# Nanobody variants against a Hyphomicrobiales DUF3085 domain-containing protein

Target, the DUF3085 domain-containing protein: MTILQRNALEILIPGTTHVLERNGKEAYVYFGQDGTAHMLLDDGEARSGYWRLCDDGYVTDWDTGVTGDWILHHEENGIVYVGRQSGNRLRMIGVLFGNAKDLPRQAA

Starting nanobody, numbered sequentially along the chain: QLQLVESGGGLVQAGGSMRLSCAASGSSDDEGAGWHRQAPGKQRELVAAIFRTRTWYDDSVKGRFTISRDNTKNTVYLQMNSLKVEDTAVYYCARMGRGRSHRFYWGQGTQVTVSS

Co-folded model of the target and the binder:
């Protein structure tokens, strides 16, 4: 298994929607080519904010005050998000071109 | 609801300085703001962001550009020093207002042209 580096992340992340498996449900993150990001969690919570690449992952700052700091592992059965500090693991089950889930959603 | 007014662009010689302003009507307690730029034929890119107290800068502008805000004027600034010809672009302010939408509000853009 390998940790995806910036050259691979620059292909995989900008302008795409990542589908993550959480608690038996799907969560979505759209990474805008302009540095904006939008998330819809498995429980319906929406977040918007900014994202940026690191050499071996990406970081996010969300409007809820939450931050993300993720490494992407290429493992036998696909790509897994790994929290840089927490070690929490989220399985990526899809990559969709564009803002495929029309995020953000749940503006009330 | 945010409405944005950008100002401060124009023509400047390389090595010069310029300050862009992005004034918003509405709530002054926005969650974050950013300055983006788009050069002809290129994708719009984030060059600086301020989210609550955290700031971020693209490597191409770090040390030269400073993002700040004045909540009493509901205004976000981009101070651009040591300007280079490659900084030539339309600069857009993006702000995220408090509320239900989780959406960015965008200015109309202001042209910055750096001549050699």
């Amino acid at each position: 298994m390998t940790i995806l580096q910036r050259n691979a992340l620059e292909i995989l992340i900008p302008g795409t929607t990542h589908v993550l498996e959480r608690n038996g449900k799907e969560a979505y993150v759209y990474f805008g080519q302009d540095g904006t990001a939008h998330m819809l969690l498995d429980d319906g919570e929406a977040r918007s904010g900014y994202w940026r690449l690191c050499d071996d992952g990406y970081v996010t700052d969300w409007d809820t005050g939450v931050t993300g700091d993720w490494i992407l592992h290429h493992e036998e059965n696909g790509i897994v998000y790994v929290g840089r500090q927490s070690g929490n693991r989220l399985r990526m089950i899809g990559v969709l071109f564009g803002n495929a889930k029309d995020l953000p959603r749940q503006a009330a | 609801q945010l409405q944005l007014v950008e100002s401060g662009g124009g023509l400047v010689q390389a090595g010069g300085s310029m300050r862009l302003s992005c004034a918003a009507s509405g709530s002054s307690d926005d969650e974050g703001a950013g300055w983006h730029r788009q050069a002809p034929g290129k994708q719009r890119e984030l060059v600086a962001a301020i989210f609550r107290t955290r700031t971020w800068y693209d490597d191409s502008v770090k040390g030269r550009f400073t993002i700040s805000r004045d909540n009493t004027k509901n205004t976000v600034y981009l101070q651009m020093n040591s300007l280079k010809v490659e900084d030539t672009a339309v600069y857009y302010c993006a702000r995220m207002g408090r509320g239900r939408s989780h959406r960015f509000y965008w200015g109309q853009g202001t042209q910055v042209t750096v001549s050699s």

All structures, and all judgments of whether binding rose, fell or held, were computed rather than measured.

## R52->A

The first variant shortened the binder's R52, a CDR2 residue that grazed target D63, T64 and G65, to alanine. The model suggested that this left affinity lower than before, so the starting design remained the current lead. The variant could not be placed reliably on the target. The arginine may have offered useful reach and positive charge near the acidic D63.

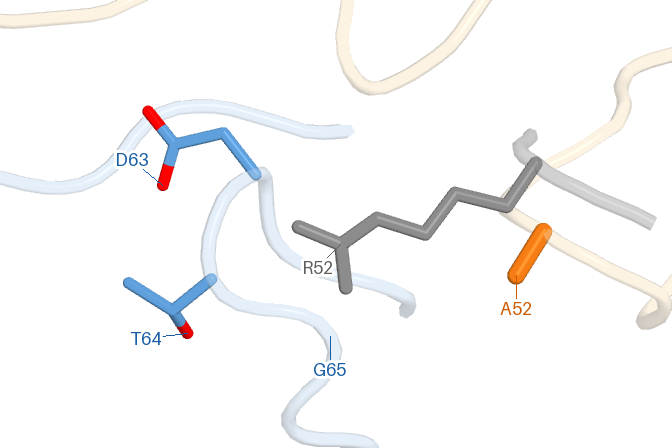
R52->A beside target D63, T64 and G65, with the old side chain gray, the new one orange and target residues blue. These views use one predicted model apiece and draw its polar contacts as dashes; a bond that most other predictions lack is treated as absent in the text.

## M96->N

In CDR3, M96 rested against target G49 and D63. With asparagine there, predicted binding suffered greatly. No dependable complex emerged, but a short polar amide was probably a poor replacement for a nonpolar side chain lying against the target's strand.

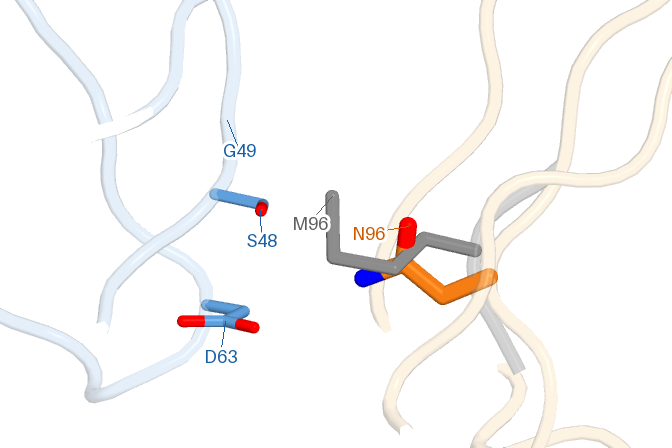
M96->N, laid onto the earlier design's pose, with target S48, G49 and D63.

## F104->Q

The ring of CDR3 residue F104 lay across target T36, H38, G49 and Y50. The glutamine variant was predicted to bind far less strongly than the current lead. Its contacts were uncertain, though a flexible amide presumably could not cover this patch as a flat, hydrophobic ring did.

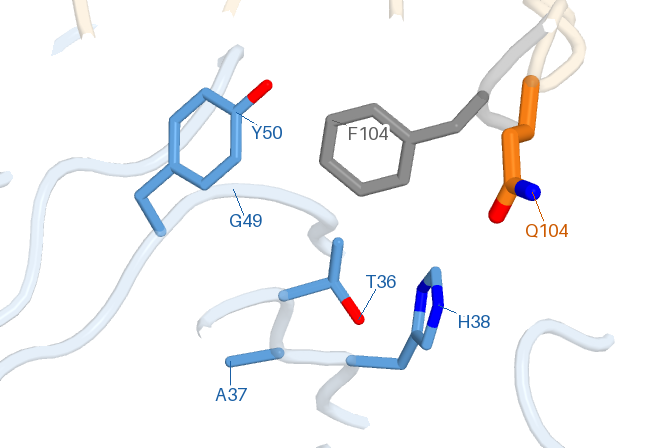
F104->Q, laid onto the earlier design's pose, with target T36, A37, H38, G49 and Y50.

## G34->E

G34 in CDR1 made a backbone hydrogen bond to target Y50. The glutamate variant lost much of its computed affinity and had no well-defined binding mode. A charged side chain may have obstructed the close approach that this bond required.

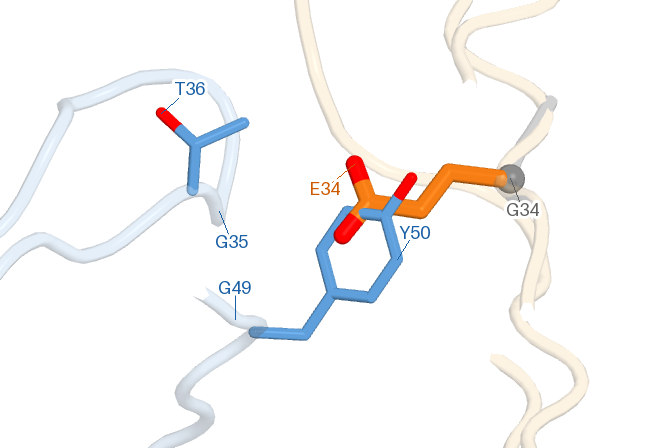
G34->E, laid onto the earlier design's pose, with target G35, T36, G49 and Y50.

## H102->R

H102 in CDR3 leaned on target A46, made a backbone hydrogen bond to S48 and hydrogen-bonded to D63. Substituting arginine was expected to lower affinity, and the resulting geometry was uncertain. Although arginine can pair with aspartate, it may have been too long to reproduce histidine's fit.

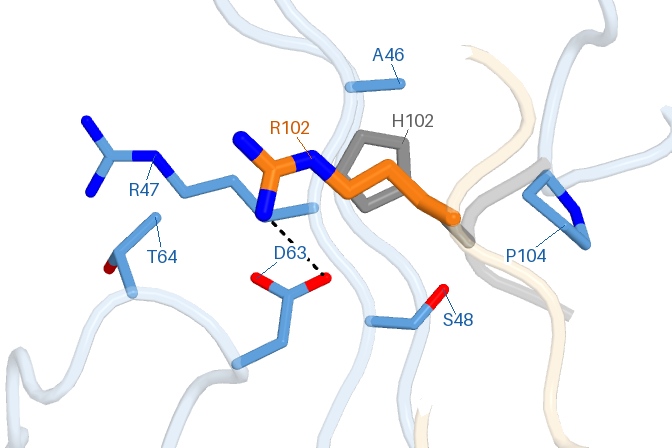
H102->R with target A46, R47, S48, D63, T64 and P104.

## A33->R

A33 in CDR1, which only brushed target Y50, became arginine. The model put affinity far lower than before and gave no trustworthy placement. A long, charged residue could have disturbed the loop where the binder's neighboring G34 met the target.

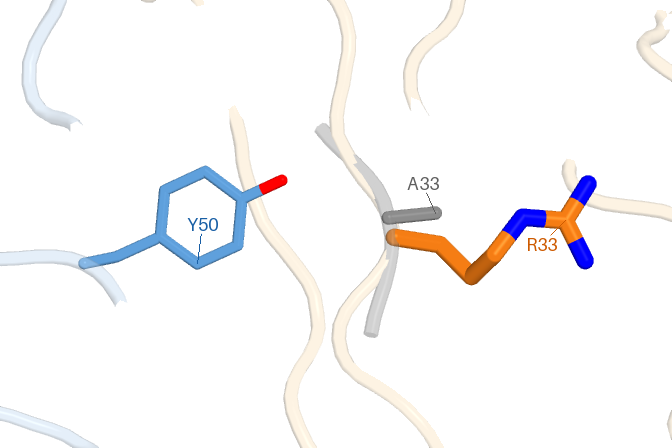
A33->R with target Y50.

## H102->L

Leucine replaced the binder's H102, which engaged target A46, S48 and D63. Modelled binding suffered severely, and the new contacts could not be established. Leucine's side chain cannot form hydrogen bonds, so it may have crowded D63 while leaving it without a polar partner.

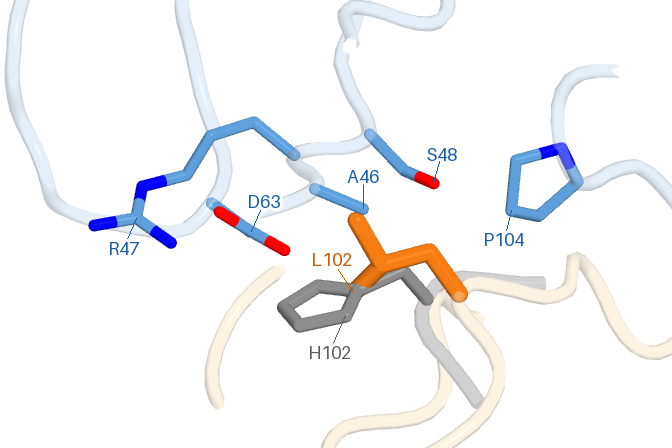
H102->L with target A46, R47, S48, D63 and P104.

## S101->G

S101 in CDR3 made only glancing contact with target P104. The glycine variant was predicted to bind far more weakly than the current lead, with no settled orientation. So slight a contact did not explain the loss; glycine may have loosened the loop beside the binder's H102.

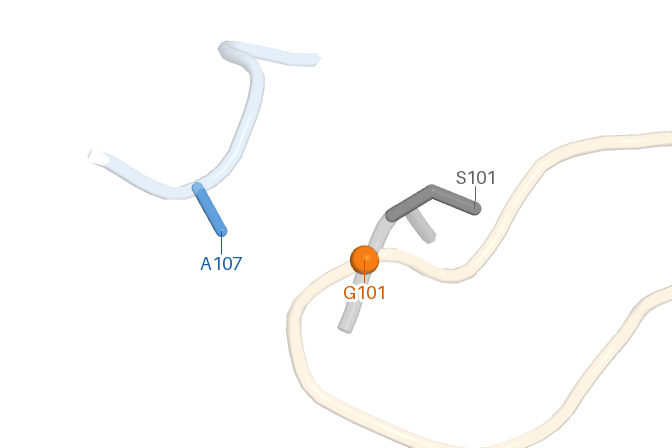
S101->G with target A107.

## A94->V

A94, at the base of CDR3, lay just within reach of target Y50. The valine variant lost a great deal of predicted affinity and could not be positioned with confidence. Its branched side chain may have lacked room among the binder residues around that tyrosine.

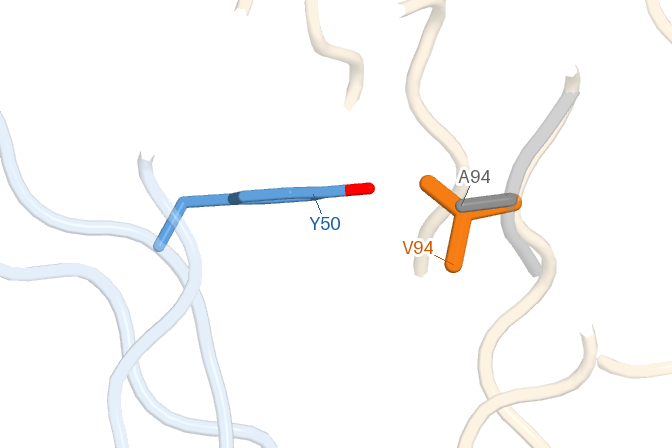
A94->V, laid onto the earlier design's pose, with target Y50.

## R100->W

R100 in CDR3 sat against A107, near the target's C terminus. Tryptophan there was expected to lower affinity sharply, and the starting design still led. No reliable complex was obtained, and the old contact alone hardly explained the result. The bulky, rigid ring perhaps altered the loop's conformation.

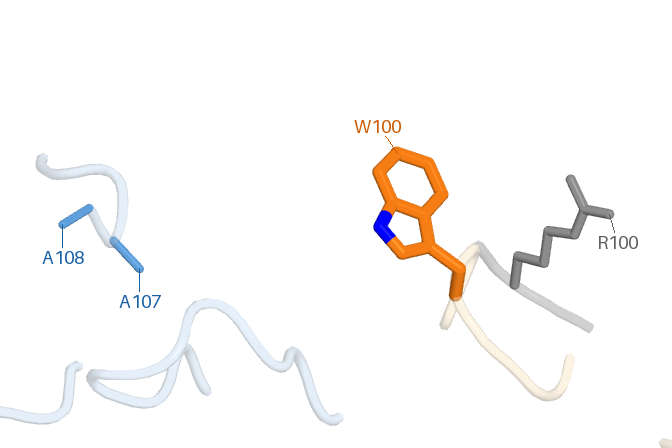
R100->W with target A107 and A108.

## E31->N

E31 in CDR1, in marginal contact with target D63, became asparagine. The model suggested higher affinity than before, and this variant became the current lead.

N31 still only skimmed D63. Elsewhere, binder H102 gained a hydrogen bond to the backbone of target A46, while binder R44 lost its packing against target D34. The likeliest benefit was electrostatic: a neutral amide kept the position polar while removing a negative charge near the target's aspartate.

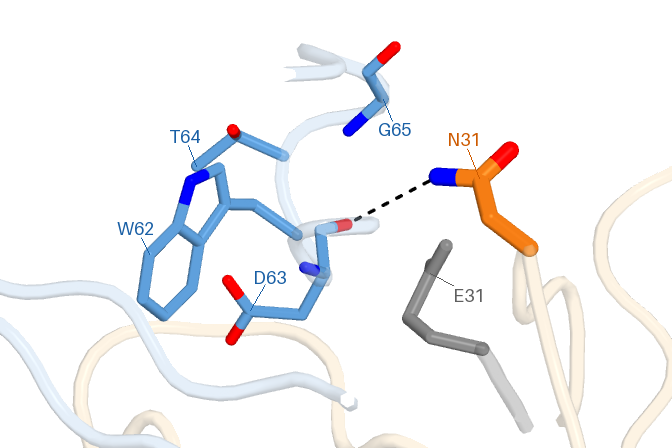
E31->N with target W62, D63, T64 and G65.

## M96->L

In the current lead, binder M96 contacted target G49, Y50 and D63. With leucine in its place, predicted binding improved, and the substitution was carried forward alongside N31.

L96 settled against target S48 and D63. Leucine and asparagine are similarly shaped, so their opposite outcomes pointed to a need for nonpolar character here. Being less flexible than methionine, leucine may also have given up less freedom on binding.

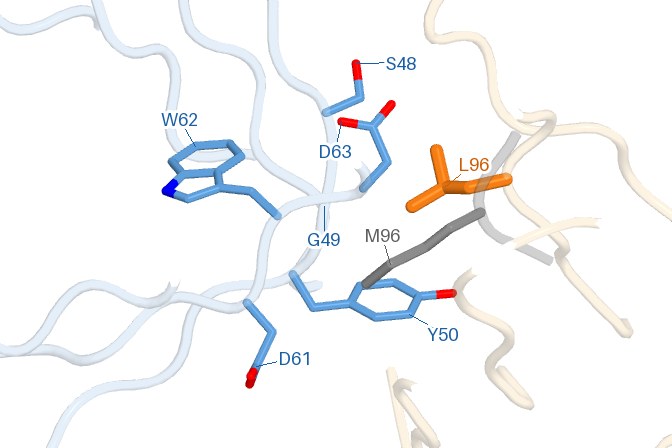
M96->L with target S48, G49, Y50, D61, W62 and D63.

## H102->G

Binder H102 now lay against target A46 and hydrogen-bonded to its backbone, besides bonding to S48 and D63. The glycine variant was predicted to bind less strongly than the current lead and was set aside.

G102 retained only the backbone hydrogen bond to S48. Binder R54 gained a hydrogen bond to target T67 and binder L96 reached target G49, while binder F51 lost its packing with target Y50. Together with the arginine and leucine variants, this suggested that histidine's compact polar ring mattered beyond the backbone contact.

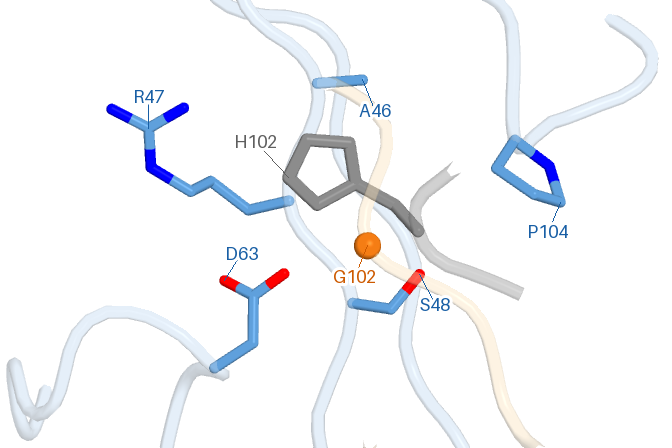
H102->G with target A46, R47, S48, D63 and P104.

## F51->I

F51 in CDR2 pressed against target G49, Y50, D61 and W62. The isoleucine variant gained predicted affinity and became the current lead, retaining N31 and L96.

I51 had a smaller footprint, on target Y50 and D61. Next to it, binder R52 gained a hydrogen bond to the backbone of target D63 and packing against G65, although binder L46 lost its backbone hydrogen bond with target D34. A smaller hydrophobic residue may have let CDR2 sit closer, improving its neighbor's contacts at the expense of its own.

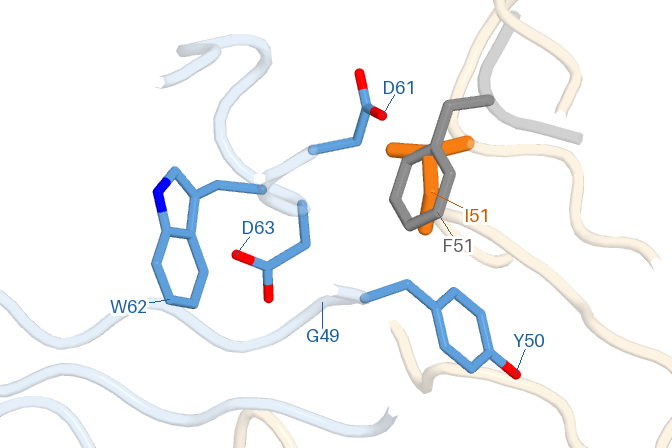
F51->I with target G49, Y50, D61, W62 and D63.

## R98->G

R98 in CDR3 had no persistent contact with the target. Glycine there was expected to leave affinity roughly intact, and the current lead was unchanged. G98 also lacked a steady partner, though binder I51 picked up contact with target W62. The arginine side chain apparently contributed little.

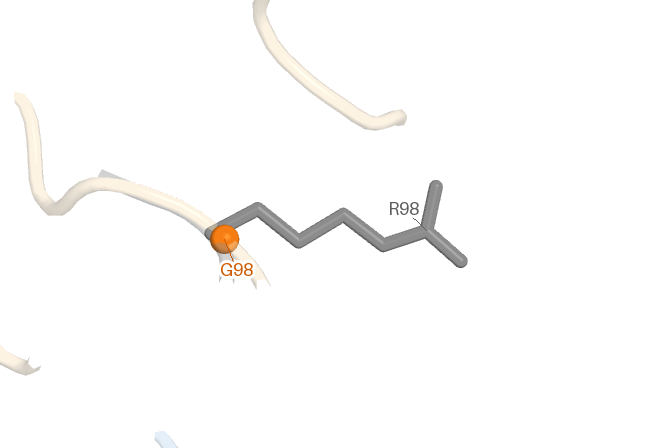
R98->G, with no target residue close enough to be drawn.

## R100->L

In the current lead, binder R100 no longer held any consistent target contact. The model suggested that leucine left affinity about where it was, and the substitution was not kept. L100 lightly touched target Q106. Positive charge seemed dispensable here, so tryptophan's penalty may have reflected its bulk, although it was tested in a different background.

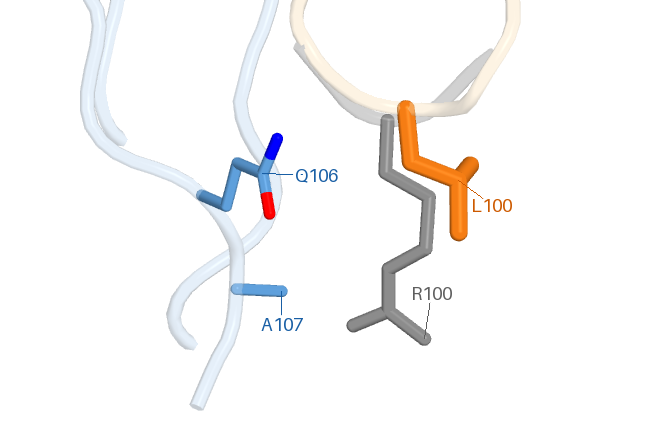
R100->L with target Q106 and A107.

## I51->K

Lysine replaced binder I51, which rested on target Y50 and D61. Computed binding suffered heavily, with no credible arrangement of the complex, so isoleucine stayed. Despite the nearby aspartate, this position seemed to need hydrophobic packing, and burying a charge probably cost more than a salt bridge could repay.

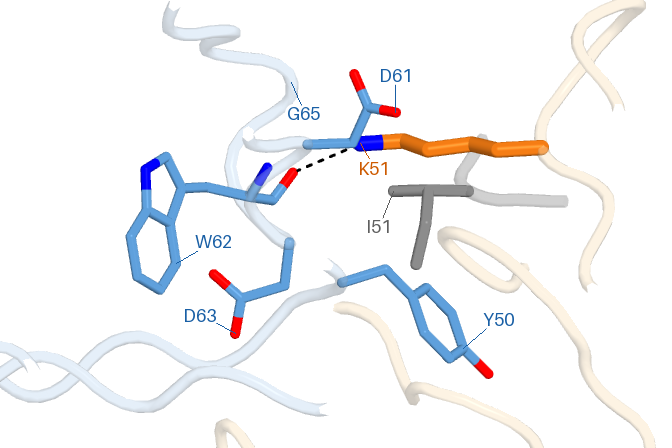
I51->K with target Y50, D61, W62, D63 and G65.

## G34->V

Binder G34 still made its backbone hydrogen bond to target Y50. The valine variant was predicted to bind far less strongly than the current lead and was dropped. Its contacts were unresolved. Since charged and nonpolar replacements both fared badly, lack of space was the simplest inference.

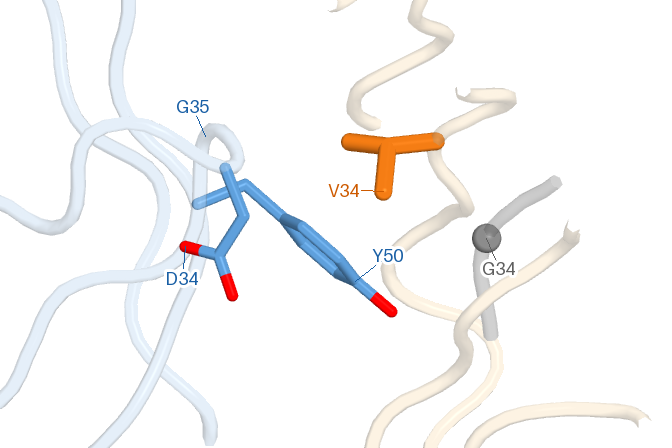
G34->V with target D34, G35 and Y50.

## The final design and what the predictions favored

The highest-ranked variant combined E31->N, F51->I and M96->L. It was predicted to bind far better than the starting nanobody, with a confidently modelled interface.

Final sequence: QLQLVESGGGLVQAGGSMRLSCAASGSSDDNGAGWHRQAPGKQRELVAAIIRTRTWYDDSVKGRFTISRDNTKNTVYLQMNSLKVEDTAVYYCARLGRGRSHRFYWGQGTQVTVSS

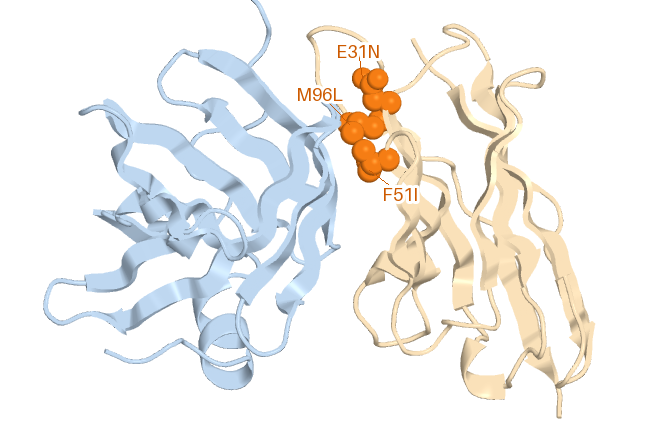
The whole final complex, with the target pale blue, the binder pale orange and side chains that differ from the start as orange spheres.

The predictions favored a binder that closely surrounded target Y50. Binder H36, L46, A49, I51 and F104 all lay against it, while G34 and H36 supplied hydrogen bonds. The preferred binder residues in this region were glycine at 34, small alanines at 33 and 94, a moderately sized hydrophobic side chain at 51 and an aromatic ring at 104.

Around target D63, the favored binder had a neutral amide at 31, arginine at 52, a nonpolar leucine at 96 against target S48, and histidine at 102 bridging target A46, S48 and D63. Other modelled contacts went untested by substitution: binder R54 formed a salt bridge with target D61, binder Q43 hydrogen-bonded to target Q33, and binder W56 and W106 rested on target R52 and T36, respectively.

Binder positions 98 and 100 offered some latitude, accepting glycine and leucine, respectively. The predictions argued against added bulk at 33, 34 or 94, an acid at 31, lysine at 51, polar amides at 96 or 104, tryptophan at 100, glycine at 101, and giving up the binder's R52 or H102.